# Antibody Fv variants against the ascorbate-specific PTS system EIIB component

## The starting interface

The starting design was an antibody Fv modelled against the ascorbate-specific PTS system EIIB component from the Terrabacteria group, where it sat across the target's C-terminal helix, the tail that follows it and a neighbouring loop. All structures and binding effects described here were computed by structure prediction, and none was measured.

Target sequence: MKEFKVLTVCGAGVGTSTLLRMNINDAFKSFQLPFRVKVENTSLSRAKGTSCDLIVTFESFAAEAHKFCPDVIVIQNLMDKKELIAKIQDYLTGKNLI

Starting design: VH: QVQLQESGPGLVKPSETLSLTCTVSGFSVSDNNLHWVRQAPGKGLEWLGVIMKFRGEAYNTPFTSRLTISVDTSKNQFSLKLSSVTAADTAVYYCARSKSGAFDHWGQGTLVTVSS VL: EIVLTQSPDFQSVTPKEKVTITCRASQSVRNYLHWYQQKPDQSPKLLIKHATTLESGIPSRFSGSGSGTDFTLTINSLEAEDAATYYCQQGFTLLRTFGQGTKLEIK

Predicted complex (target, then binder):
Amino acid sequence: MKEFKVLTVCGAGVGTSTLLRMNINDAFKSFQLPFRVKVENTSLSRAKGTSCDLIVTFESFAAEAHKFCPDVIVIQNLMDKKELIAKIQDYLTGKNLI
Amino acid sequence: QVQLQESGPGLVKPSETLSLTCTVSGFSVSDNNLHWVRQAPGKGLEWLGVIMKFRGEAYNTPFTSRLTISVDTSKNQFSLKLSSVTAADTAVYYCARSKSGAFDHWGQGTLVTVSS
Amino acid sequence: EIVLTQSPDFQSVTPKEKVTITCRASQSVRNYLHWYQQKPDQSPKLLIKHATTLESGIPSRFSGSGSGTDFTLTINSLEAEDAATYYCQQGFTLLRTFGQGTKLEIK
Repeated sequence: MKEFKVLTVCGAGVGTSTLLRMNINDAFKSFQLPFRVKVENTSLSRAKGTSCDLIVTFESFAAEAHKFCPDVIVIQNLMDKKELIAKIQDYLTGKNLI
Repeated sequence: QVQLQESGPGLVKPSETLSLTCTVSGFSVSDNNLHWVRQAPGKGLEWLGVIMKFRGEAYNTPFTSRLTISVDTSKNQFSLKLSSVTAADTAVYYCARSKSGAFDHWGQGTLVTVSS
Repeated sequence: EIVLTQSPDFQSVTPKEKVTITCRASQSVRNYLHWYQQKPDQSPKLLIKHATTLESGIPSRFSGSGSGTDFTLTINSLEAEDAATYYCQQGFTLLRTFGQGTKLEIK
């Protein structure tokens, strides 16, 4: 299995879910991993019954996200690319994926 | 107990392919990130590449066209092939495991000499 | 590529002295900096991981400090067995890099 599946979840009121997905995808690309990473934005209701390796989301969704995915990254500011890169790197390192 | 052991020919002719095998015990090659590192006589350590637990490979830039790292899960081994060798490829070759970005276990190393 | 530059390249030291070796990265590696000891005709041995964490079985006279771009390995009371070459290595990027090494010899 060569594809690593990432779901991103943000609230229905957040009009920037495409930007979050793009920023997550750009962060993963910056690590030049030797496996494919697929990033999709979704709702929590759609995430139920969808297999994933990681969810990237906000604090308000974290507890519910843990019900559907073994691993969850919580970010505070979607515009802070340094936060995103650091948290993704810490995750990848801790999982021995990098 | 975790162990890694390199094996292969100690002498390789120029333009031929250098081929080494690392046999591991105490862990599975399929569950770990496995690396090759070399050291030319009197020189420092040079990272060559990795095979990741998802069977992805990454290679140091100078080696992308010549280096292949592969795994044999049935024998619990992983291998290095370096094509078109020259005298500059003479080195001690180490296999190693990484955990959280650090190389926590190394093989004893094997010297490969490239000479006519 | 992240270049790691160690200093000094070579140091002749007296037993029981405090020894400091530095490693400077060309860009921040946060705390993903690791130190190795390599004795003659031996493979490298991990000493310090993540800048400051002592690997199991390593004597407490070894310590690491720093973050970002500037890192230090300290041997607080050198013993004769510590004569070796020391390397830093960054694990921040998938493409690992090593410092050029610092050789310690006993006077």

Residues are numbered sequentially along each chain, and those of the antibody are labelled VH or VL.

The heavy chain engaged the target's tail and loop. VH M52 lay against target P34, L97 and I98, with VH F54 also resting on L97. VH N33 and VH K53 hydrogen-bonded to the backbone of target N96 and K95, respectively, and the backbone of VH S100 bonded to target N96.

The light chain covered the helix. VH R30 leaned on target A86 and formed a salt bridge with D90, while VH-adjacent VL Y32 lay across target Q89 and T93 and hydrogen-bonded to D90. VL F92 rested on target Q89 and bonded to it through its own backbone. Beyond the helix, VL L94 contacted target P34 and I98, and VL R96 hydrogen-bonded to the backbone of I98. This design served as the first running best.

## CDR-H2 and the target's loops

The VH M52E mutant was predicted to bind far worse than the running best. Methionine had fitted against the nonpolar side chains of target P34, L97 and I98, and with glutamate the complex could not be modelled reliably. A carboxylate would probably lose its water on this patch without finding a compensating partner.

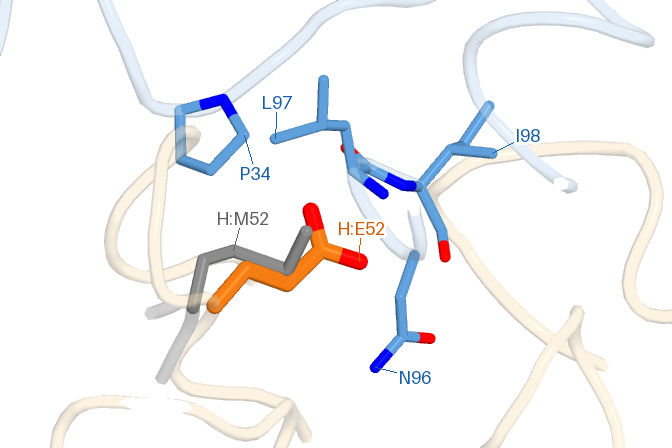
VH M52E is overlaid on the earlier design's pose, with the old side chain in gray, the new one in orange and target P34, N96, L97 and I98 in blue. Throughout, dashed lines are the polar contacts of just the one model drawn; the discussion ignores those that don't recur across predictions.

VH R55Q, further along CDR-H2, also gave far worse predicted binding. The arginine had only grazed target K2, yet the glutamine mutant had no dependable placement on the target. So marginal a contact did not explain the size of the loss.

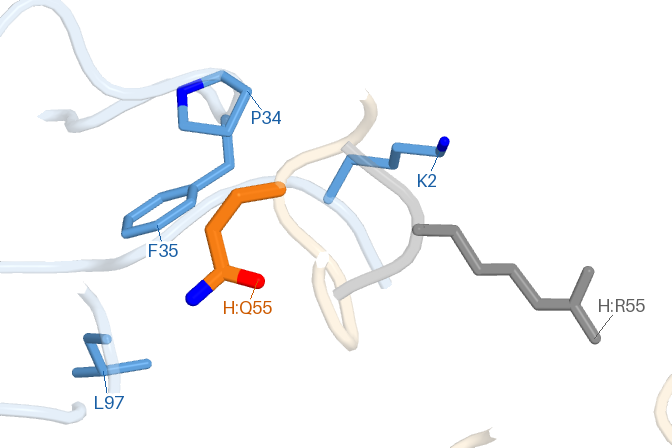
VH R55Q is superimposed on the earlier design's pose beside target K2, P34, F35 and L97.

With VH M52P, the Fv was predicted to bind far worse. The methionine that had reached target P34, L97 and I98 was gone, and the binding geometry became uncertain. Proline was likely too short to cover that patch, and its constrained backbone may also have distorted CDR-H2.

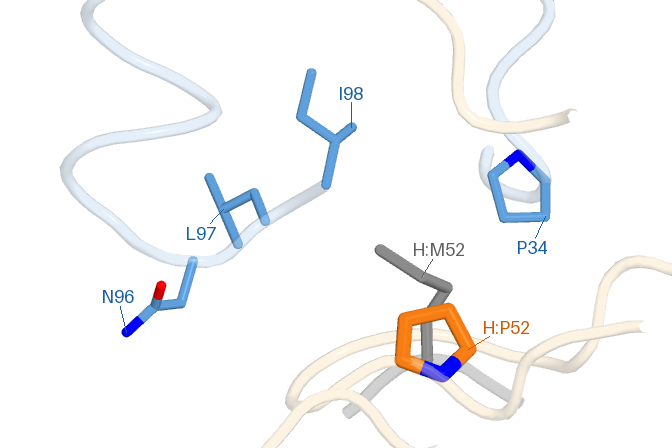
VH M52P is shown with target P34, N96, L97 and I98.

## CDR-L3, CDR-L1 and the helix

The VL L95I mutant was predicted to bind worse. This CDR-L3 leucine had made no persistent contact with the target, and the mutant could not be positioned with confidence, so the contacts offered no explanation. Branching closer to the backbone might have disturbed the flanking contact residues, VL L94 and VL R96.

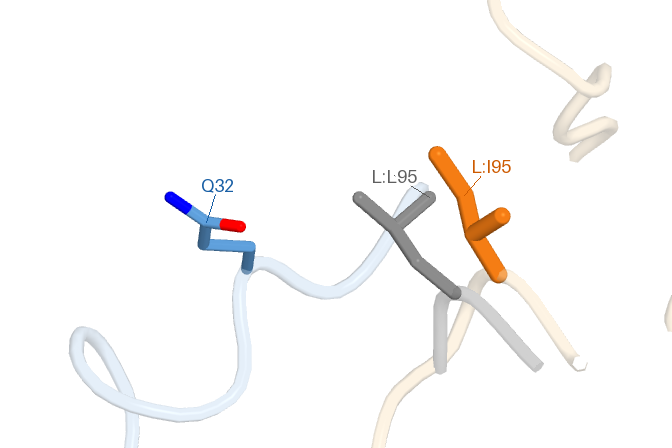
VL L95I is shown with target Q32.

Predicted binding was far worse for VL R30Y in CDR-L1. Arginine had lain against target A86 and paired with the negative charge of D90, whereas the tyrosine mutant yielded no trustworthy complex. Tyrosine offers a broad surface but no positive charge, which made loss of the salt bridge a plausible cause.

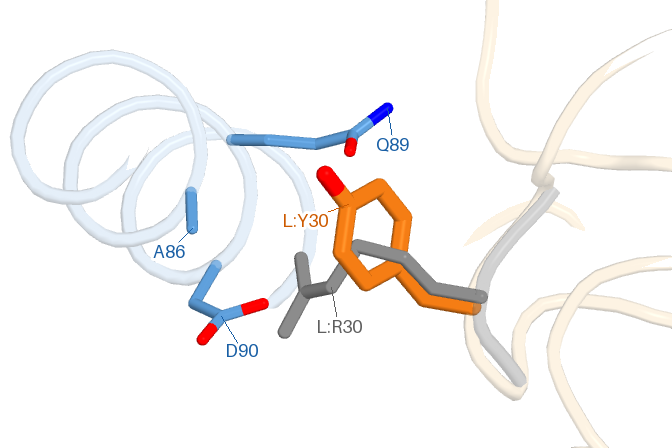
VL R30Y is overlaid on the earlier design's pose near target A86, Q89 and D90.

VL F92R in CDR-L3 left predicted binding essentially unchanged, and it was not carried forward. Arginine kept the backbone hydrogen bond to target Q89 but lacked the ring's close contact with that residue. This suggested that the aromatic ring itself was dispensable.

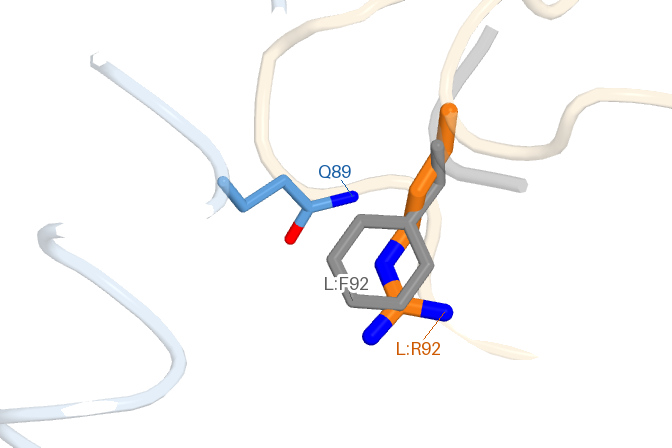
VL F92R is shown beside target Q89.

At the same position, VL F92N was predicted to bind far worse. Phenylalanine had supplied a backbone hydrogen bond and side-chain contact to target Q89, and the asparagine model was too uncertain to show what remained. Because arginine had been tolerated, removal of the ring alone could not account for the result.

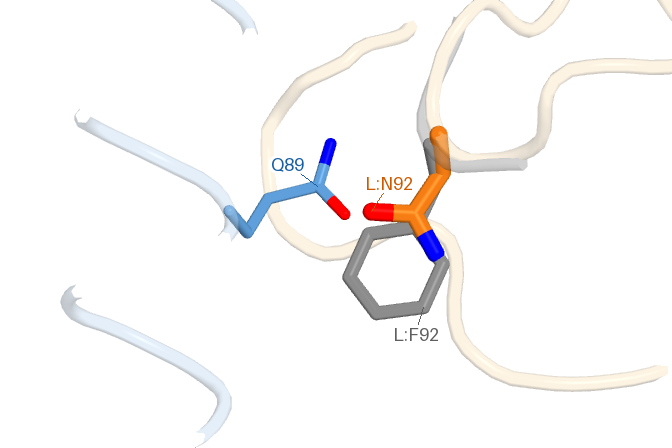
VL F92N is shown beside target Q89.

## CDR-H3 and CDR-L1 where helix meets tail

The VH S98Q mutant was predicted to bind worse. In CDR-H3, serine had made only glancing contact with target N96. The longer glutamine reached the backbone of target I98 and hydrogen-bonded to it, but the bond between the VH S100 backbone and target N96 disappeared. The larger side chain may have shifted the loop, gaining a new bond at the expense of a more useful one.

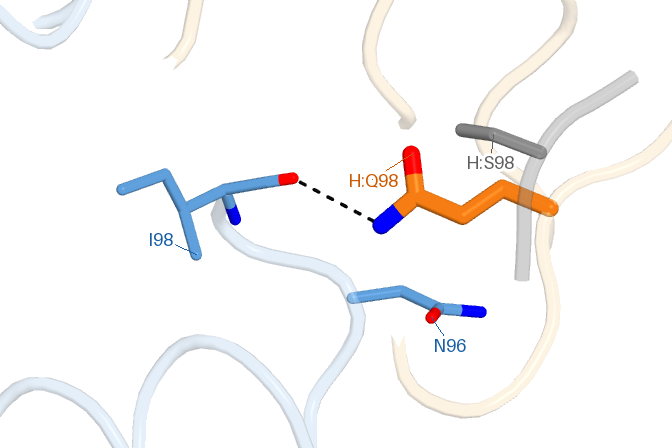
VH S98Q is shown with target N96 and I98.

VL Y32F made predicted binding far worse. Tyrosine had covered target Q89 and T93 while hydrogen-bonding to D90, and no reliable arrangement emerged with phenylalanine. Since the mutation removed only the hydroxyl, the result pointed to the bond with D90 as an important anchor.

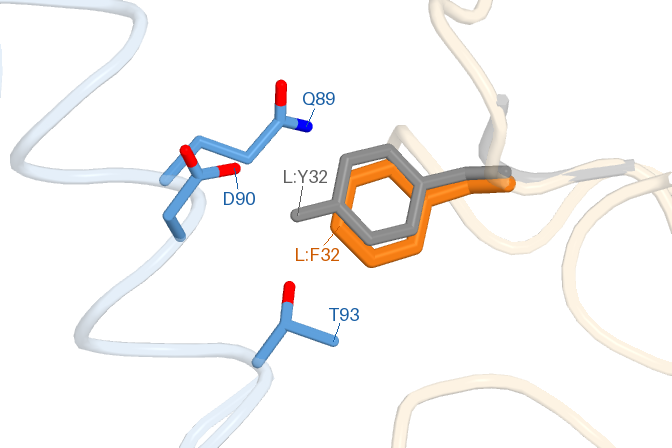
VL Y32F is superimposed on the earlier design's pose with target Q89, D90 and T93.

The VL Y32D mutant was likewise predicted to bind far worse. Its position on the target was unresolved, leaving no clear counterpart to the tyrosine's contacts. Aspartate lacks a ring to lay over target Q89 and T93, and its charge would be expected to repel D90.

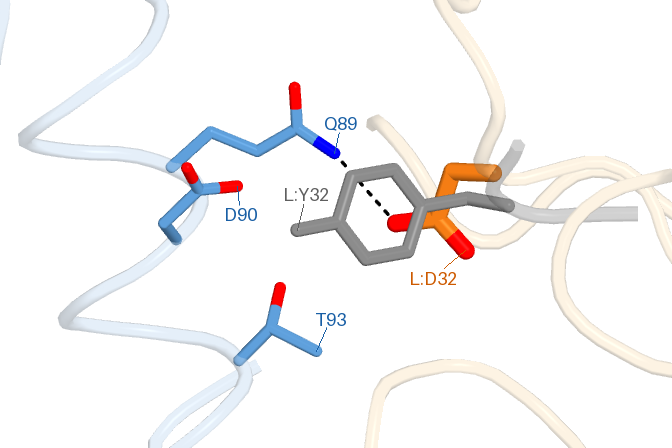
VL Y32D is shown with target Q89, D90 and T93.

With VH S100K in CDR-H3, the Fv was predicted to bind better. Lysine preserved the backbone hydrogen bond that serine had made to target N96 and added contact with T93 and G94 at the end of the helix. No salt bridge appeared, so the benefit probably came from its long aliphatic chain covering surface beyond the reach of serine. This mutant became the running best, and subsequent mutants carried VH S100K.

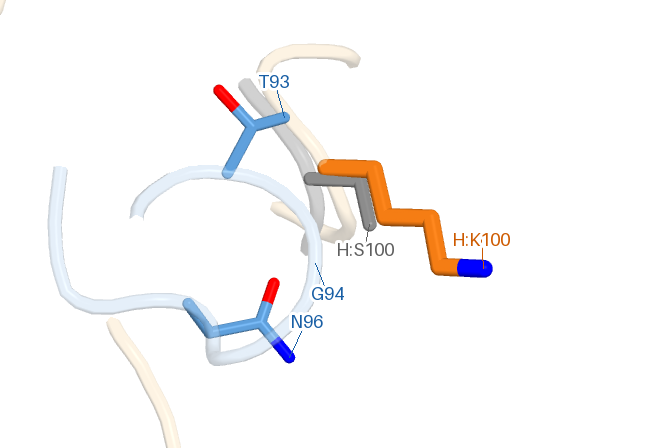
VH S100K is shown with target T93, G94 and N96.

## The nonpolar patch and the helix face

Against the new running best, VH M52S was predicted to bind far worse. Methionine contacted target P34 and L97 in this background, and the serine mutant gave no well-defined complex. Together with the glutamate and proline results, this suggested that the patch needed a long, nonpolar side chain.

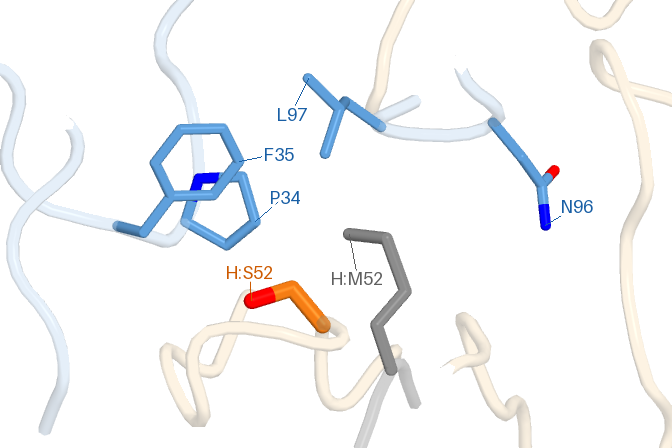
VH M52S is shown with target P34, F35, N96 and L97.

VH G101Y in CDR-H3 also led to far worse predicted binding. Glycine had just brushed target T93, and the tyrosine mutant could not be placed reliably. There may have been no room for a ring so close to the helix, or the loop may have depended on the backbone freedom of glycine.

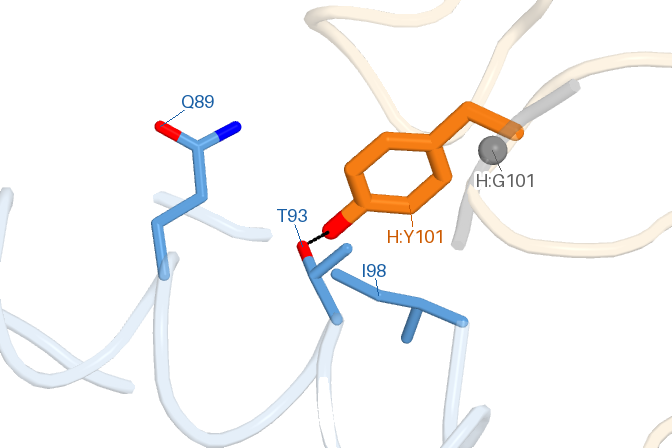
VH G101Y is shown with target Q89, T93 and I98.

VL Y32F, now made in the VH S100K background, was again predicted to bind far worse. Tyrosine had retained its contacts with target Q89, D90 and T93, and without its hydroxyl the model was once more uncertain. The added CDR-H3 contact apparently could not make up for the bond to D90.

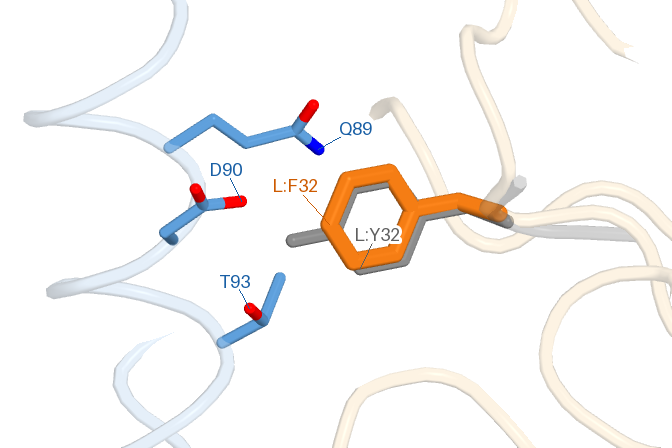
VL Y32F is shown with target Q89, D90 and T93.

Predicted binding was far worse for VL Y32R as well. Arginine could in principle have paired with target D90, but no convincing complex supported such a bridge. The site seemed to require tyrosine's particular geometry, a flat ring over target Q89 and T93 that also presented a hydrogen-bond donor to D90.

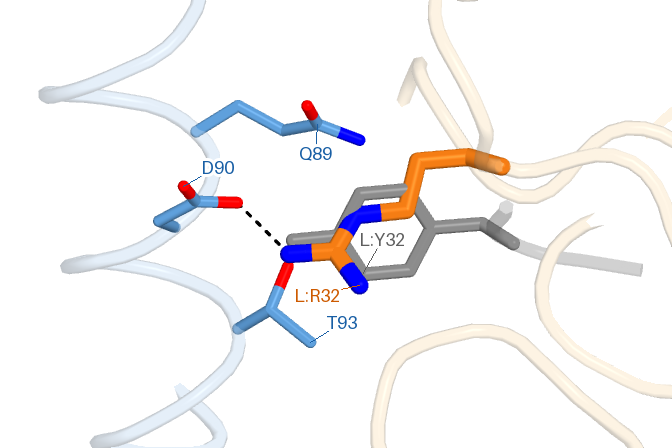
VL Y32R is shown with target Q89, D90 and T93.

## CDR-H2 and CDR-L3 on either side of the site

The VH R55G mutant was predicted to bind better. In the running best, arginine had rested on target F35 and L97, whereas glycine only skimmed P34 and F35. Other contacts changed too: VH F54 gained contact with target K2 and E3, and VH K53 settled against target N96 while VH N33 lost its packing there. Glycine may have let CDR-H2 adopt a shape that seated these neighbours better. That reading would fit the loss seen with glutamine, which also removed the charge but added no backbone flexibility, although it was tested in a different background. VH R55G joined VH S100K in the running best.

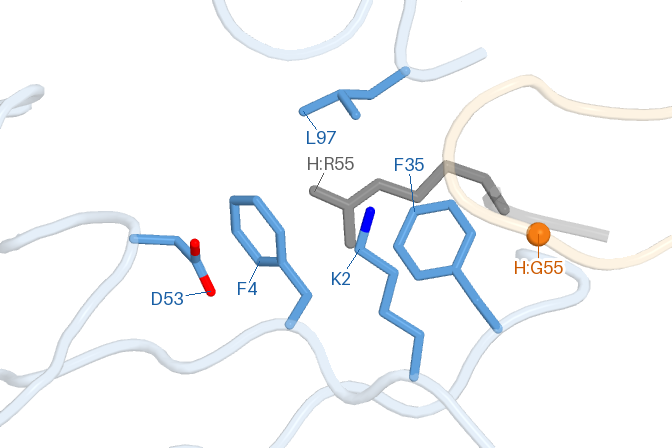
VH R55G is shown with target K2, F4, F35, D53 and L97.

Added to these mutations, VL F92S gave an Fv that was predicted to bind better, and it was retained. Serine kept the backbone hydrogen bond to target Q89 and replaced the ring's contact with a side-chain hydrogen bond to the same residue. Its small hydroxyl probably suited the glutamine amide in both reach and orientation. Polarity alone was an unlikely explanation, given that arginine had been neutral and asparagine far worse.

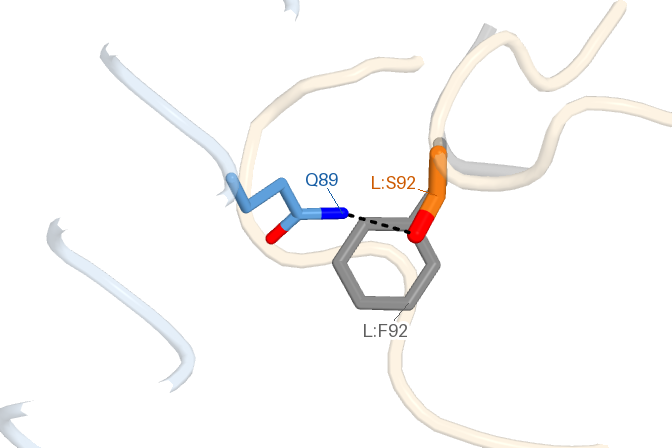
VL F92S is shown beside target Q89.

## The resulting interface

The best design overall was VH R55G + VH S100K + VL F92S. It was predicted to bind far better than the starting design, and its interface was modelled with confidence.

Final design: VH: QVQLQESGPGLVKPSETLSLTCTVSGFSVSDNNLHWVRQAPGKGLEWLGVIMKFGGEAYNTPFTSRLTISVDTSKNQFSLKLSSVTAADTAVYYCARSKKGAFDHWGQGTLVTVSS VL: EIVLTQSPDFQSVTPKEKVTITCRASQSVRNYLHWYQQKPDQSPKLLIKHATTLESGIPSRFSGSGSGTDFTLTINSLEAEDAATYYCQQGSTLLRTFGQGTKLEIK

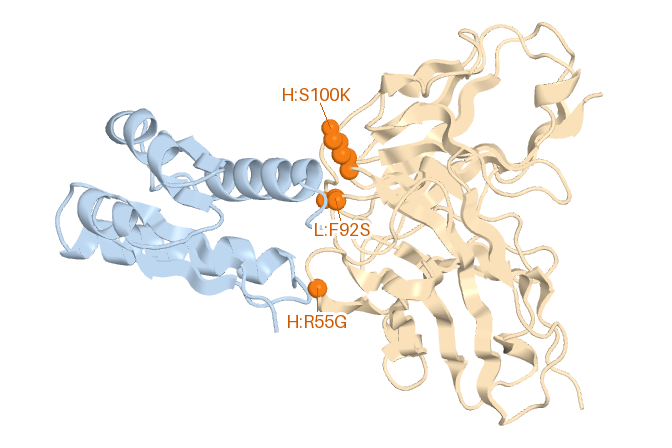
The whole final complex is shown with the target in pale blue, the Fv in pale orange and the side chains that differ from the start as orange spheres.

On the target's helix, the predictions favored closely matched polar partners: tyrosine at VL 32 to cover Q89 and T93 and bond to D90, arginine at VL 30 to pair with D90, and serine at VL 92 to bond to Q89. At the end of the helix, they favored the long lysine at VH 100, lying over target T93 and G94 with its backbone bond to N96 intact. The nonpolar patch of target P34, L97 and I98 was best served by methionine at VH 52, and glycine at VH 55 accompanied broader contact by VH F54. VH N33, K53 and F54 and VL L94 and R96 also lined the interface, but their preferences were not tested.

The predictions disfavored charged or short residues at VH 52, every tested replacement of VL Y32, tyrosine at VL 30, and added bulk at VH 98 or VH 101. They also weighed against glutamine at VH 55, asparagine at VL 92 and isoleucine at VL 95, for reasons the contacts did not reveal.